A phenylalanine on one strand of the target, a 2'-5' RNA ligase family protein from Micromonosporaceae, marks the spot where both ends of a 63-residue minibinder come together. The binder's N-terminal segment and its second helix each rest against this aromatic ring. The structures and binding effects described here come from computational prediction, and none has been measured.

Target sequence: MGIDEGESWPSCSTRRPRRSTATYQEALRPFPGLDLIPPTWLHLTMQGIGFLDDLSDDRVAELDRAIRQKLAQTPTPVVTFHRPVVRPEAIYLPALPSEPVAAVRNAVRAVIGDVLGPDSVELAPEHVQGYRPHVSIAYSNTAQPAEPIAAALAQVEAAPVKVALHQVALLEFHRDNRMYEWTRSEQVRIGY

Starting binder sequence: VRAVMLAAPIPNLDSDDYDYSAEDFNGMSVEELDRRAEEEFPFPLPDPFSLPYAERSGTPAFP

Computed backbone of the complex, before any changes:
């Protein structure tokens, strides 16, 4: 058998798995029809609230206070970000299981309804398929075959990543550069 | 066009601070997570502001 078997080291698999988003985005770089989302703009959306043209500073401050009070009493969600899903519009990591994050989202929707009125939670209505929390890592800017992209992603050796979401943020954002970018972020703690 | 949302920024998803060796993904195995991911995401994701933001800004949906 192999001559160096007696020279073996404690474990030949002690290297930690590669980190997921940078490794996935490196595999996506050869595809010019994809706009990669920089780490600064990576996010998991819970709820759209409204447009600044429609919201006074006083109303935003009231929302901040009410959301902060509510989420202090809401359990910290723990989710796992899984391998990328390829869709015509975007490539994203699903957050599973979805129910802990959905509970936070529902608590926020109740607060928005109380502060702004019940019609306000319909700005981004759920489709019949329900809430599916995720982190987008690239947006599609042109029609292209999904199969080569999926094949490139399948070659990435990366583990799922388990995250406790201790904080969210009230984000004032725009999409002027064809992705979500925010100019103000007010962090809000979830849980105890 | 400027808007407000509640979201969790995750700029350090590649950080060593997260548990990458987790064998207890909220009580689910990696195989179960794989199966749920394939079953739960057969459809396009909605843009949280898709119709109203697109109408105001002229930009496409960005889920």
């Amino acid at each position: 058998m192999g001559i160096d078997e007696g020279e073996s080291w404690p474990s030949c698999s002690t290297r930690r798995p590669r980190r997921s988003t940078a490794t996935y985005q490196e595999a996506l770089r050869p595809f010019p029809g994809l706009d990669l989302i920089p780490p600064t703009w990576l996010h998991l959306t819970m709820q759209g609230i409204g447009f600044l043209d429609d919201l006074s500073d006083d109303r935003v401050a009231e929302l901040d206070r009410a959301i902060r009070q509510k989420l202090a009493q809401t359990p910290t969600p723990v989710v796992t970000f899984h391998r990328p899903v390829v869709r015509p519009e975007a490539i994203y990591l699903p957050a599973l299981p979805s129910e802990p994050v959905a509970a936070v989202r529902n608590a926020v929707r109740a607060v928005i309804g109380d502060v702004l009125g019940p019609d306000s939670v319909e700005l981004a209505p759920e489709h019949v398929q329900g809430y599916r929390p995720h982190v987008s890592i690239a947006y599609s800017n042109t029609a292209q075959p999904a199969e080569p992209i999926a094949a490139a992603l399948a070659q990435v050796e990366a583990a799922p990543v388990k995250v406790a979401l201790h904080q969210v943020a009230l984000l004032e954002f725009h999409r002027d550069n064809r992705m979500y970018e925010w100019t103000r972020s007010e962090q809000v703690r979830i849980g105890y | 066009v400027r808007a407000v949302m509640l979201a969790a920024p995750i700029p350090n998803l590649d950080s060593d601070d997260y548990d990458y060796s987790a064998e207890d993904f909220n009580g689910m195995s990696v195989e179960e997570l794989d199966r749920r991911a394939e079953e739960e995401f057969p459809f396009p994701l909605p843009d949280p502001f898709s119709l109203p933001y697109a109408e105001r800004s002229g930009t496409p949906a960005f889920p």

The phenylalanine is target F51. Beside it, binder residues 3 to 9 form a strand whose backbone pairs with the target strands around M46 and L171. A long loop leads to the first helix, near target H82, and another loop passes target Y92 and R132 on its way to the second helix. Each round mutates the template, meaning the best design so far, beginning with the starting binder.

## Round 1: Y18T

The mutation Y18T ranks about level with the template. In the loop after the binder's strand, Y18 lies against target V161 and V163, whereas the shorter threonine makes no lasting contact. Covering these valines with a ring therefore appears to add little to predicted binding. The template is unchanged.

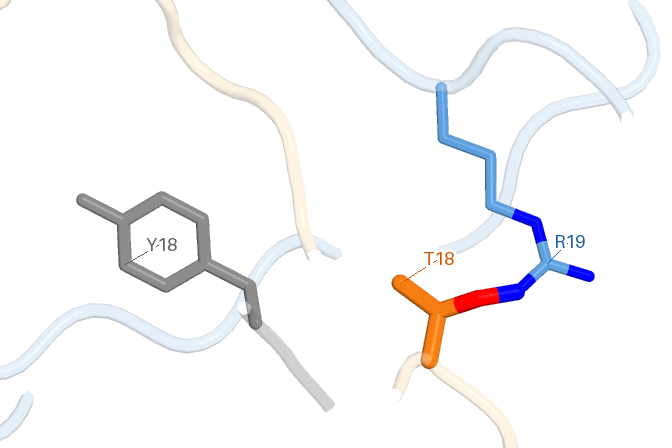
Y18T near target R19, with the old binder overlaid on the new pose, the old side chain in gray, the new one in orange and the target residue in blue. The close-ups each come from a single predicted structure, whose polar contacts are dashed; the text goes by what most predictions agree on, which may be fewer bonds.

## Round 2: F25I and F41E

Together, the loop mutations F25I and F41E leave the prediction essentially where it was. Binder F25 touches target T80 and P160, and isoleucine retains only T80. Binder F41 sits among target V85, Y92, P94 and R132, with a backbone hydrogen bond to R87, and glutamate holds none of these steadily. The contacts do not explain why losing this much packing is tolerated. Neither mutation is kept.

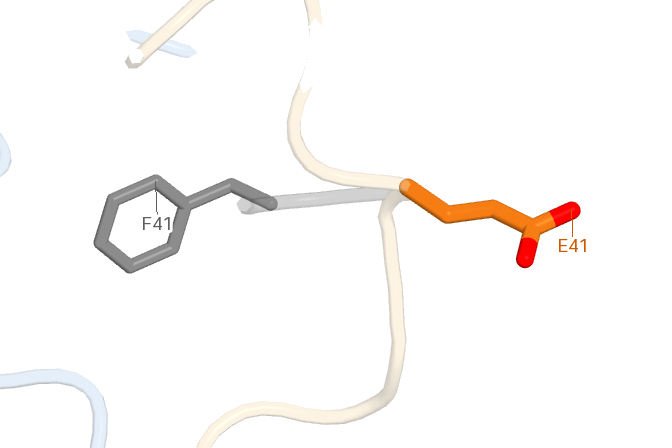
F41E, with the old binder overlaid on the new pose and no target residue near enough to draw.

## Round 3: Y18V

Y18V comes out neither ahead nor behind. Valine preserves the hydrophobic contact with target V161 but gives up V163. Nearby, binder Y20 leaves V161, while binder N26 gains contact with target V79 and hydrogen bonds to T80. Since tyrosine, threonine and valine all rank alike, loop position 18 seems permissive. The template retains Y18.

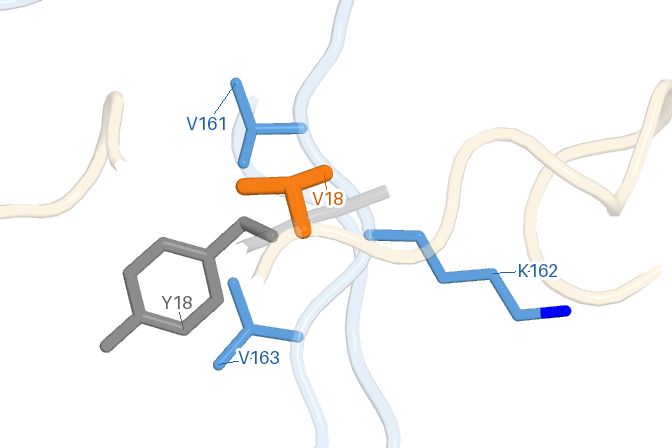
Y18V beside target V161, K162 and V163.

## Round 4: F41Y and P52R

The design carrying F41Y and P52R is superior by the score. In the binder's loop, Y41 keeps the ring against target Y92, P94 and R132 and exchanges V85 for L96 and P133. It also hydrogen-bonds to the backbone of target A95 and P133, which a phenylalanine side chain cannot do. In the second helix, P52 has no stable partner, whereas the long side chain of R52 reaches target F51.

Both mutations add plausible interactions, and this round alone cannot divide the credit. Both enter the template.

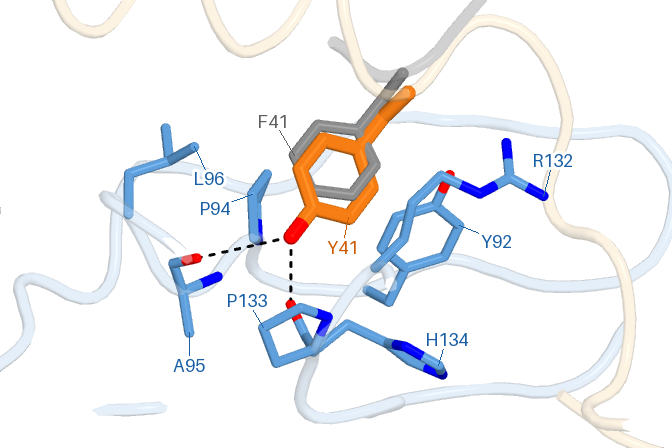
F41Y among target Y92, P94, A95, L96, R132 and P133.

## Round 5: S21D and Y41F

Combining S21D with the reversion Y41F makes no appreciable difference to the ranking. Binder loop position 21 forms no persistent target contact as either serine or aspartate. F41 loses the hydrogen bonds to target A95 and P133 but still lies against Y92, P94, L96 and R132.

Unless S21D offsets a loss, the tyrosine hydroxyl contributes little, which points indirectly to R52 as the source of the previous gain. The template keeps S21 and Y41.

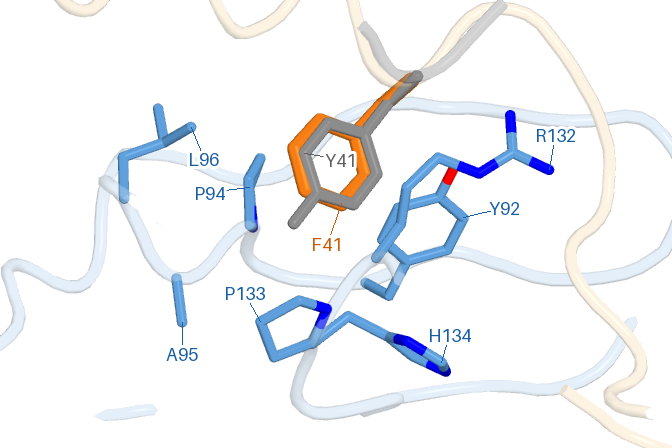
Y41F with target Y92, P94, A95, L96, R132 and P133 around it.

## Round 6: L6S

L6S ranks far lower than the template. From the middle of the binder's strand, L6 presses into target V108, V168 and L170, while its backbone pairs with M46 and Q47. Serine instead hydrogen-bonds to target T45, pairs its backbone with A169 and touches L171. The binder shifts on the target, and its V1 and R2 trade partners around target F51 and L52.

A small polar side chain cannot fill a leucine's place among hydrophobic residues. The likely inference is that L6 anchors the strand in position and that the new hydrogen bonds are a poor substitute. The mutation is discarded.

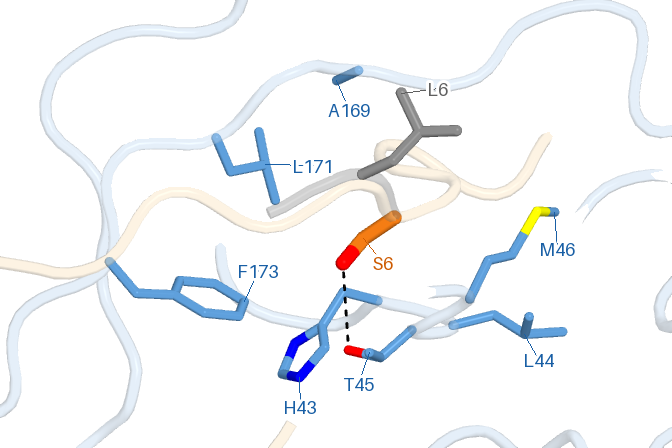
L6S amid target T45, M46, A169 and L171.

## Round 7: A61L

A61L is expected to hurt binding. In the binder's C-terminal loop, A61 only grazes target R175, and leucine makes similarly marginal contact with E89. The clearer changes lie elsewhere: binder F62 and P63 pick up target E89 and S140, respectively, but binder S50 loses its hydrogen bonds to R175 and binder Y53 leaves H174. The added bulk may rearrange the tail at the expense of the second helix's contacts. A61 stays.

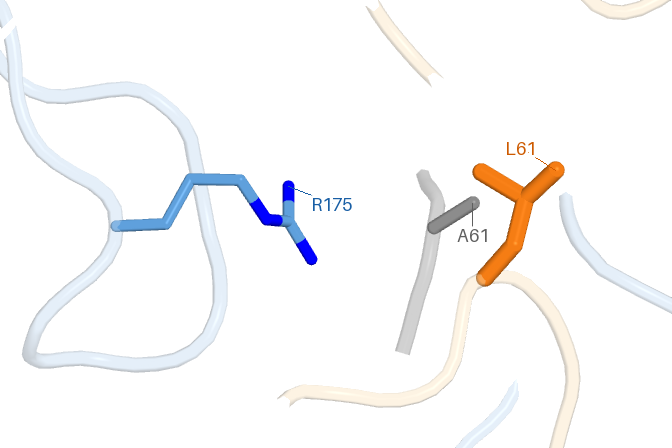
A61L next to target R175.

## Round 8: Y53S

With Y53S, the design comes out behind in the prediction. Y53 projects from the binder's second helix onto target F51, F173, H174 and R175, and hydrogen-bonds to the R175 backbone. Serine maintains none of this, and binder S50 also loses its hydrogen bonds to target R175 and Y180.

Both side chains carry a hydroxyl, so the reach and broad surface of the aromatic ring are probably what this patch favors. The template retains the tyrosine.

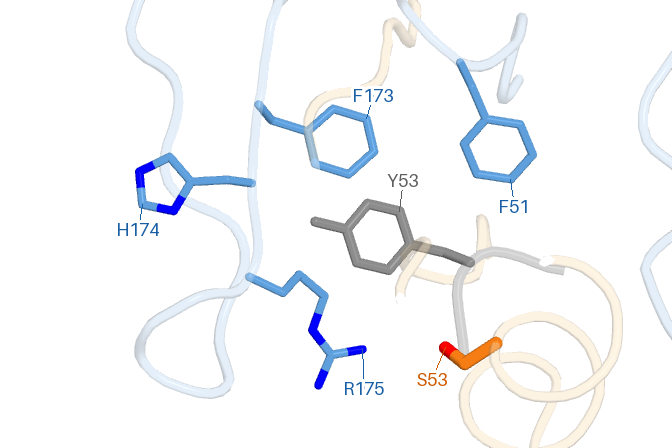
Y53S facing target F51, F173, H174 and R175.

## Round 9: A3I

A3I is inferior by the score. At the start of the binder's strand, alanine and isoleucine both contact target F51 and F173 and pair with the F173 backbone, so the partners at this position do not explain the result.

Other contacts rearrange. Binder V4, M5 and L6 gain target L55, G48 and M46, respectively, while binder M5, A7 and F49 lose their packing against L171, H43 and F173. A branched side chain may be too bulky beside the target's rings and displace its neighbors. A3 is retained.

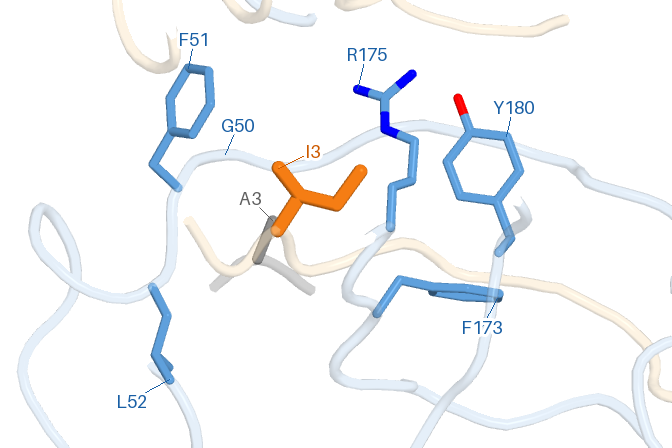
A3I near target G50, F51, L52 and F173.

## Round 10: D14Y and A37P

The pair D14Y and A37P ranks roughly even with the template. Binder loop residue 14 moves from target R19 and S20 to T23, Q25 and L42, forming a hydrogen bond with Q25. In the first helix, A37 only brushes the target, whereas proline settles against H82 and P94.

Contacts elsewhere are both gained and lost, with binder L6, for example, exchanging target V108 for M46 and L71. The new packing yields no net predicted benefit, and neither mutation is carried forward.

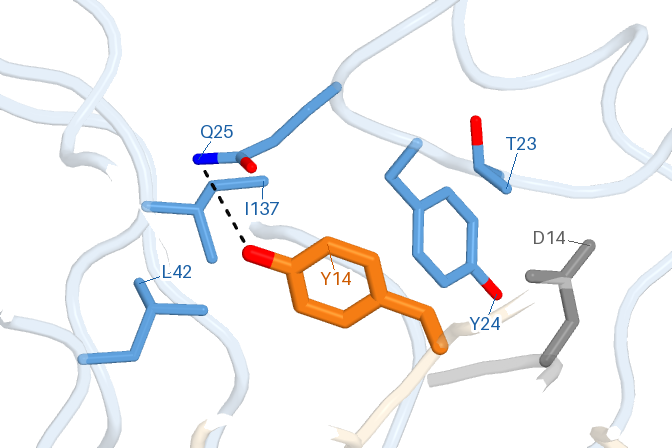
D14Y near target T23, Q25 and L42, with the old binder overlaid on the new pose.

## Round 11: I10L

I10L is expected neither to help nor to hurt. Just past the binder's strand, both residues make the same backbone hydrogen bond with target L42, while the side-chain contact moves from H43 to F81. Binder D14 also gains target T21 and A22. The position seems to accept either of these equally sized hydrophobic residues with the backbone pairing intact. I10 remains.

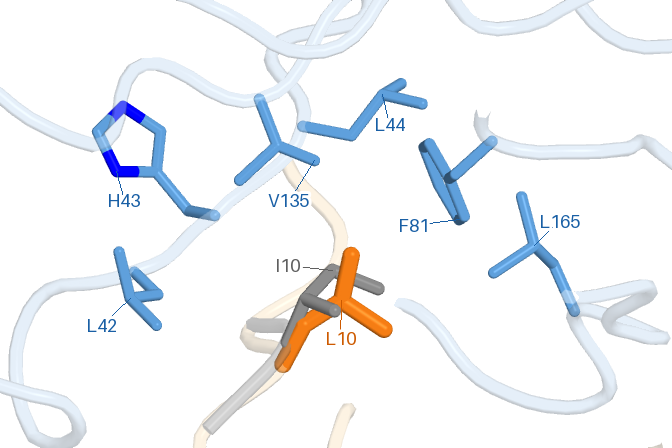
I10L alongside target L42, H43 and F81.

## Round 12: P46K

P46K ranks higher than the template. In the loop before the binder's second helix, proline has no consistent target contact, and lysine merely skims target G130. The other change is that binder N26 no longer rests on target V78, so the contacts offer no clear explanation. Removing proline's backbone constraint may let the loop settle differently, or the positive charge may be favorable. K46 joins the template.

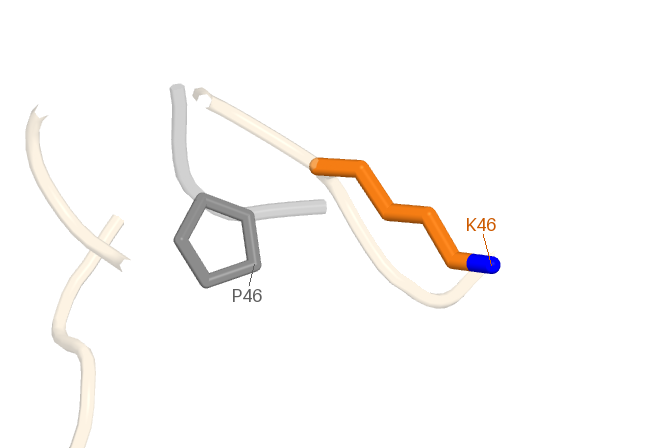
P46K, with no target residue close enough to be shown.

## Round 13: L33Q and L45F

L33Q and L45F together come out behind in the prediction. On the binder's first helix, L33 covers target T80, H82, L96 and P160, of which the polar glutamine keeps only H82. In the following loop, L45 fits against target Y92, R132 and H134, of which the larger phenylalanine keeps only R132. Binder F25 and N26 also lose contacts.

Leucine may suit both sites better, through hydrophobicity at one and shape at the other, but either mutation could account for the decline. Both leucines stay.

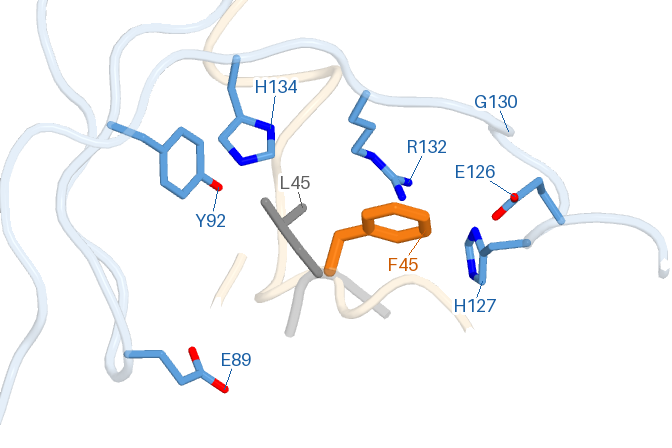
L45F in the vicinity of target Y92, R132 and H134.

## Round 14: P44V

P44V is expected to help binding. Binder loop residue P44 makes only glancing contact with target E89, whereas V44 forms a hydrogen bond to target Q129 through its backbone. Nearby, the backbone of binder P42 gains a hydrogen bond to target R87, and binder F43 leaves E89. Packing along the binder's strand also shifts.

Unlike proline, valine has a backbone NH and no ring restricting its conformation, so the benefit plausibly comes from a better-placed main chain. V44 is carried forward.

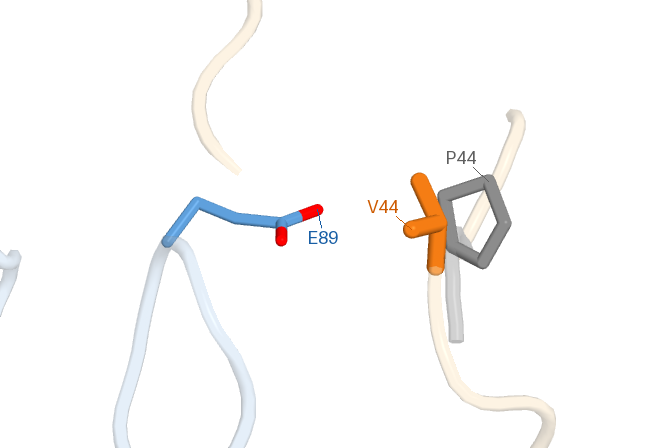
P44V close to target E89.

## Round 15: R52V

R52V is far inferior by the score. In this template, R52 extends from the binder's second helix across target F51 and V121 and hydrogen-bonds to the V121 backbone. Valine still touches F51 but loses V121 entirely, and contacts around the binder's strand change too.

Contact with F51 alone thus seems insufficient. Arginine probably matters for its length and its hydrogen-bond donors, which valine and the original proline both lack. The template keeps R52.

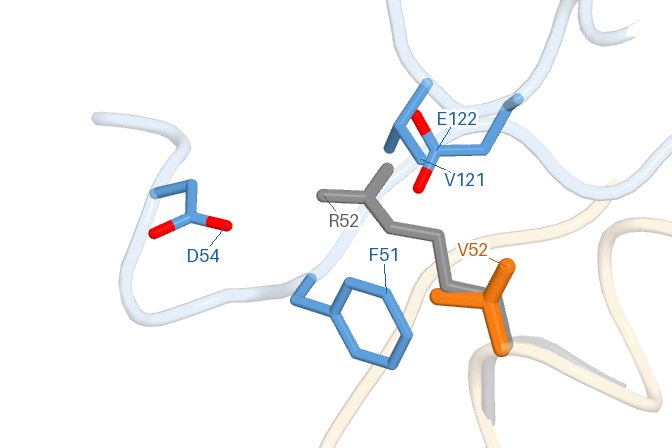
R52V with target F51, D54, V121 and E122.

## The final design and what the target favors

The best design is the template from round 14, which carries F41Y, P44V, P46K and P52R. It ranks far higher than the starting binder, and its interface is predicted with confidence.

Final binder sequence: VRAVMLAAPIPNLDSDDYDYSAEDFNGMSVEELDRRAEEEYPFVLKDPFSLRYAERSGTPAFP

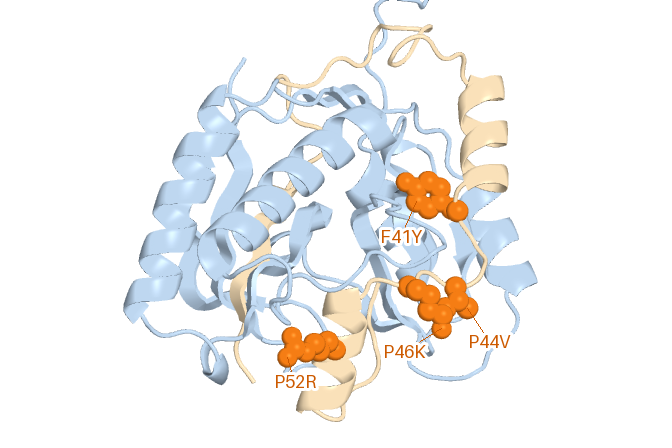
The whole final complex, with the target in pale blue, the binder in pale orange and the side chains that differ from the start as orange spheres.

The predictions favor a binder strand that pairs with the target's strands, with hydrophobic leucine at position 6 against target V168 and L170 and a small alanine at position 3 beside F51 and F173. On the binder's second helix, they favor aromatic tyrosine at 53, spanning target F51 and F173 to R175, and a long, hydrogen-bonding arginine at 52 that reaches V121. In the loop before that helix, valine at 44 and lysine at 46 are preferred to proline. Leucines at 33 and 45 are the safer choice, although they are tested only together.

Binder positions 10 and 18 tolerate the substitutions tried, as do 14, 21, 25, 37 and 41 within paired mutations. The predictions argue most strongly against a small polar residue at 6 or a short side chain at 52, and they also disfavor removing the ring at 53 or adding bulk at 3 or 61.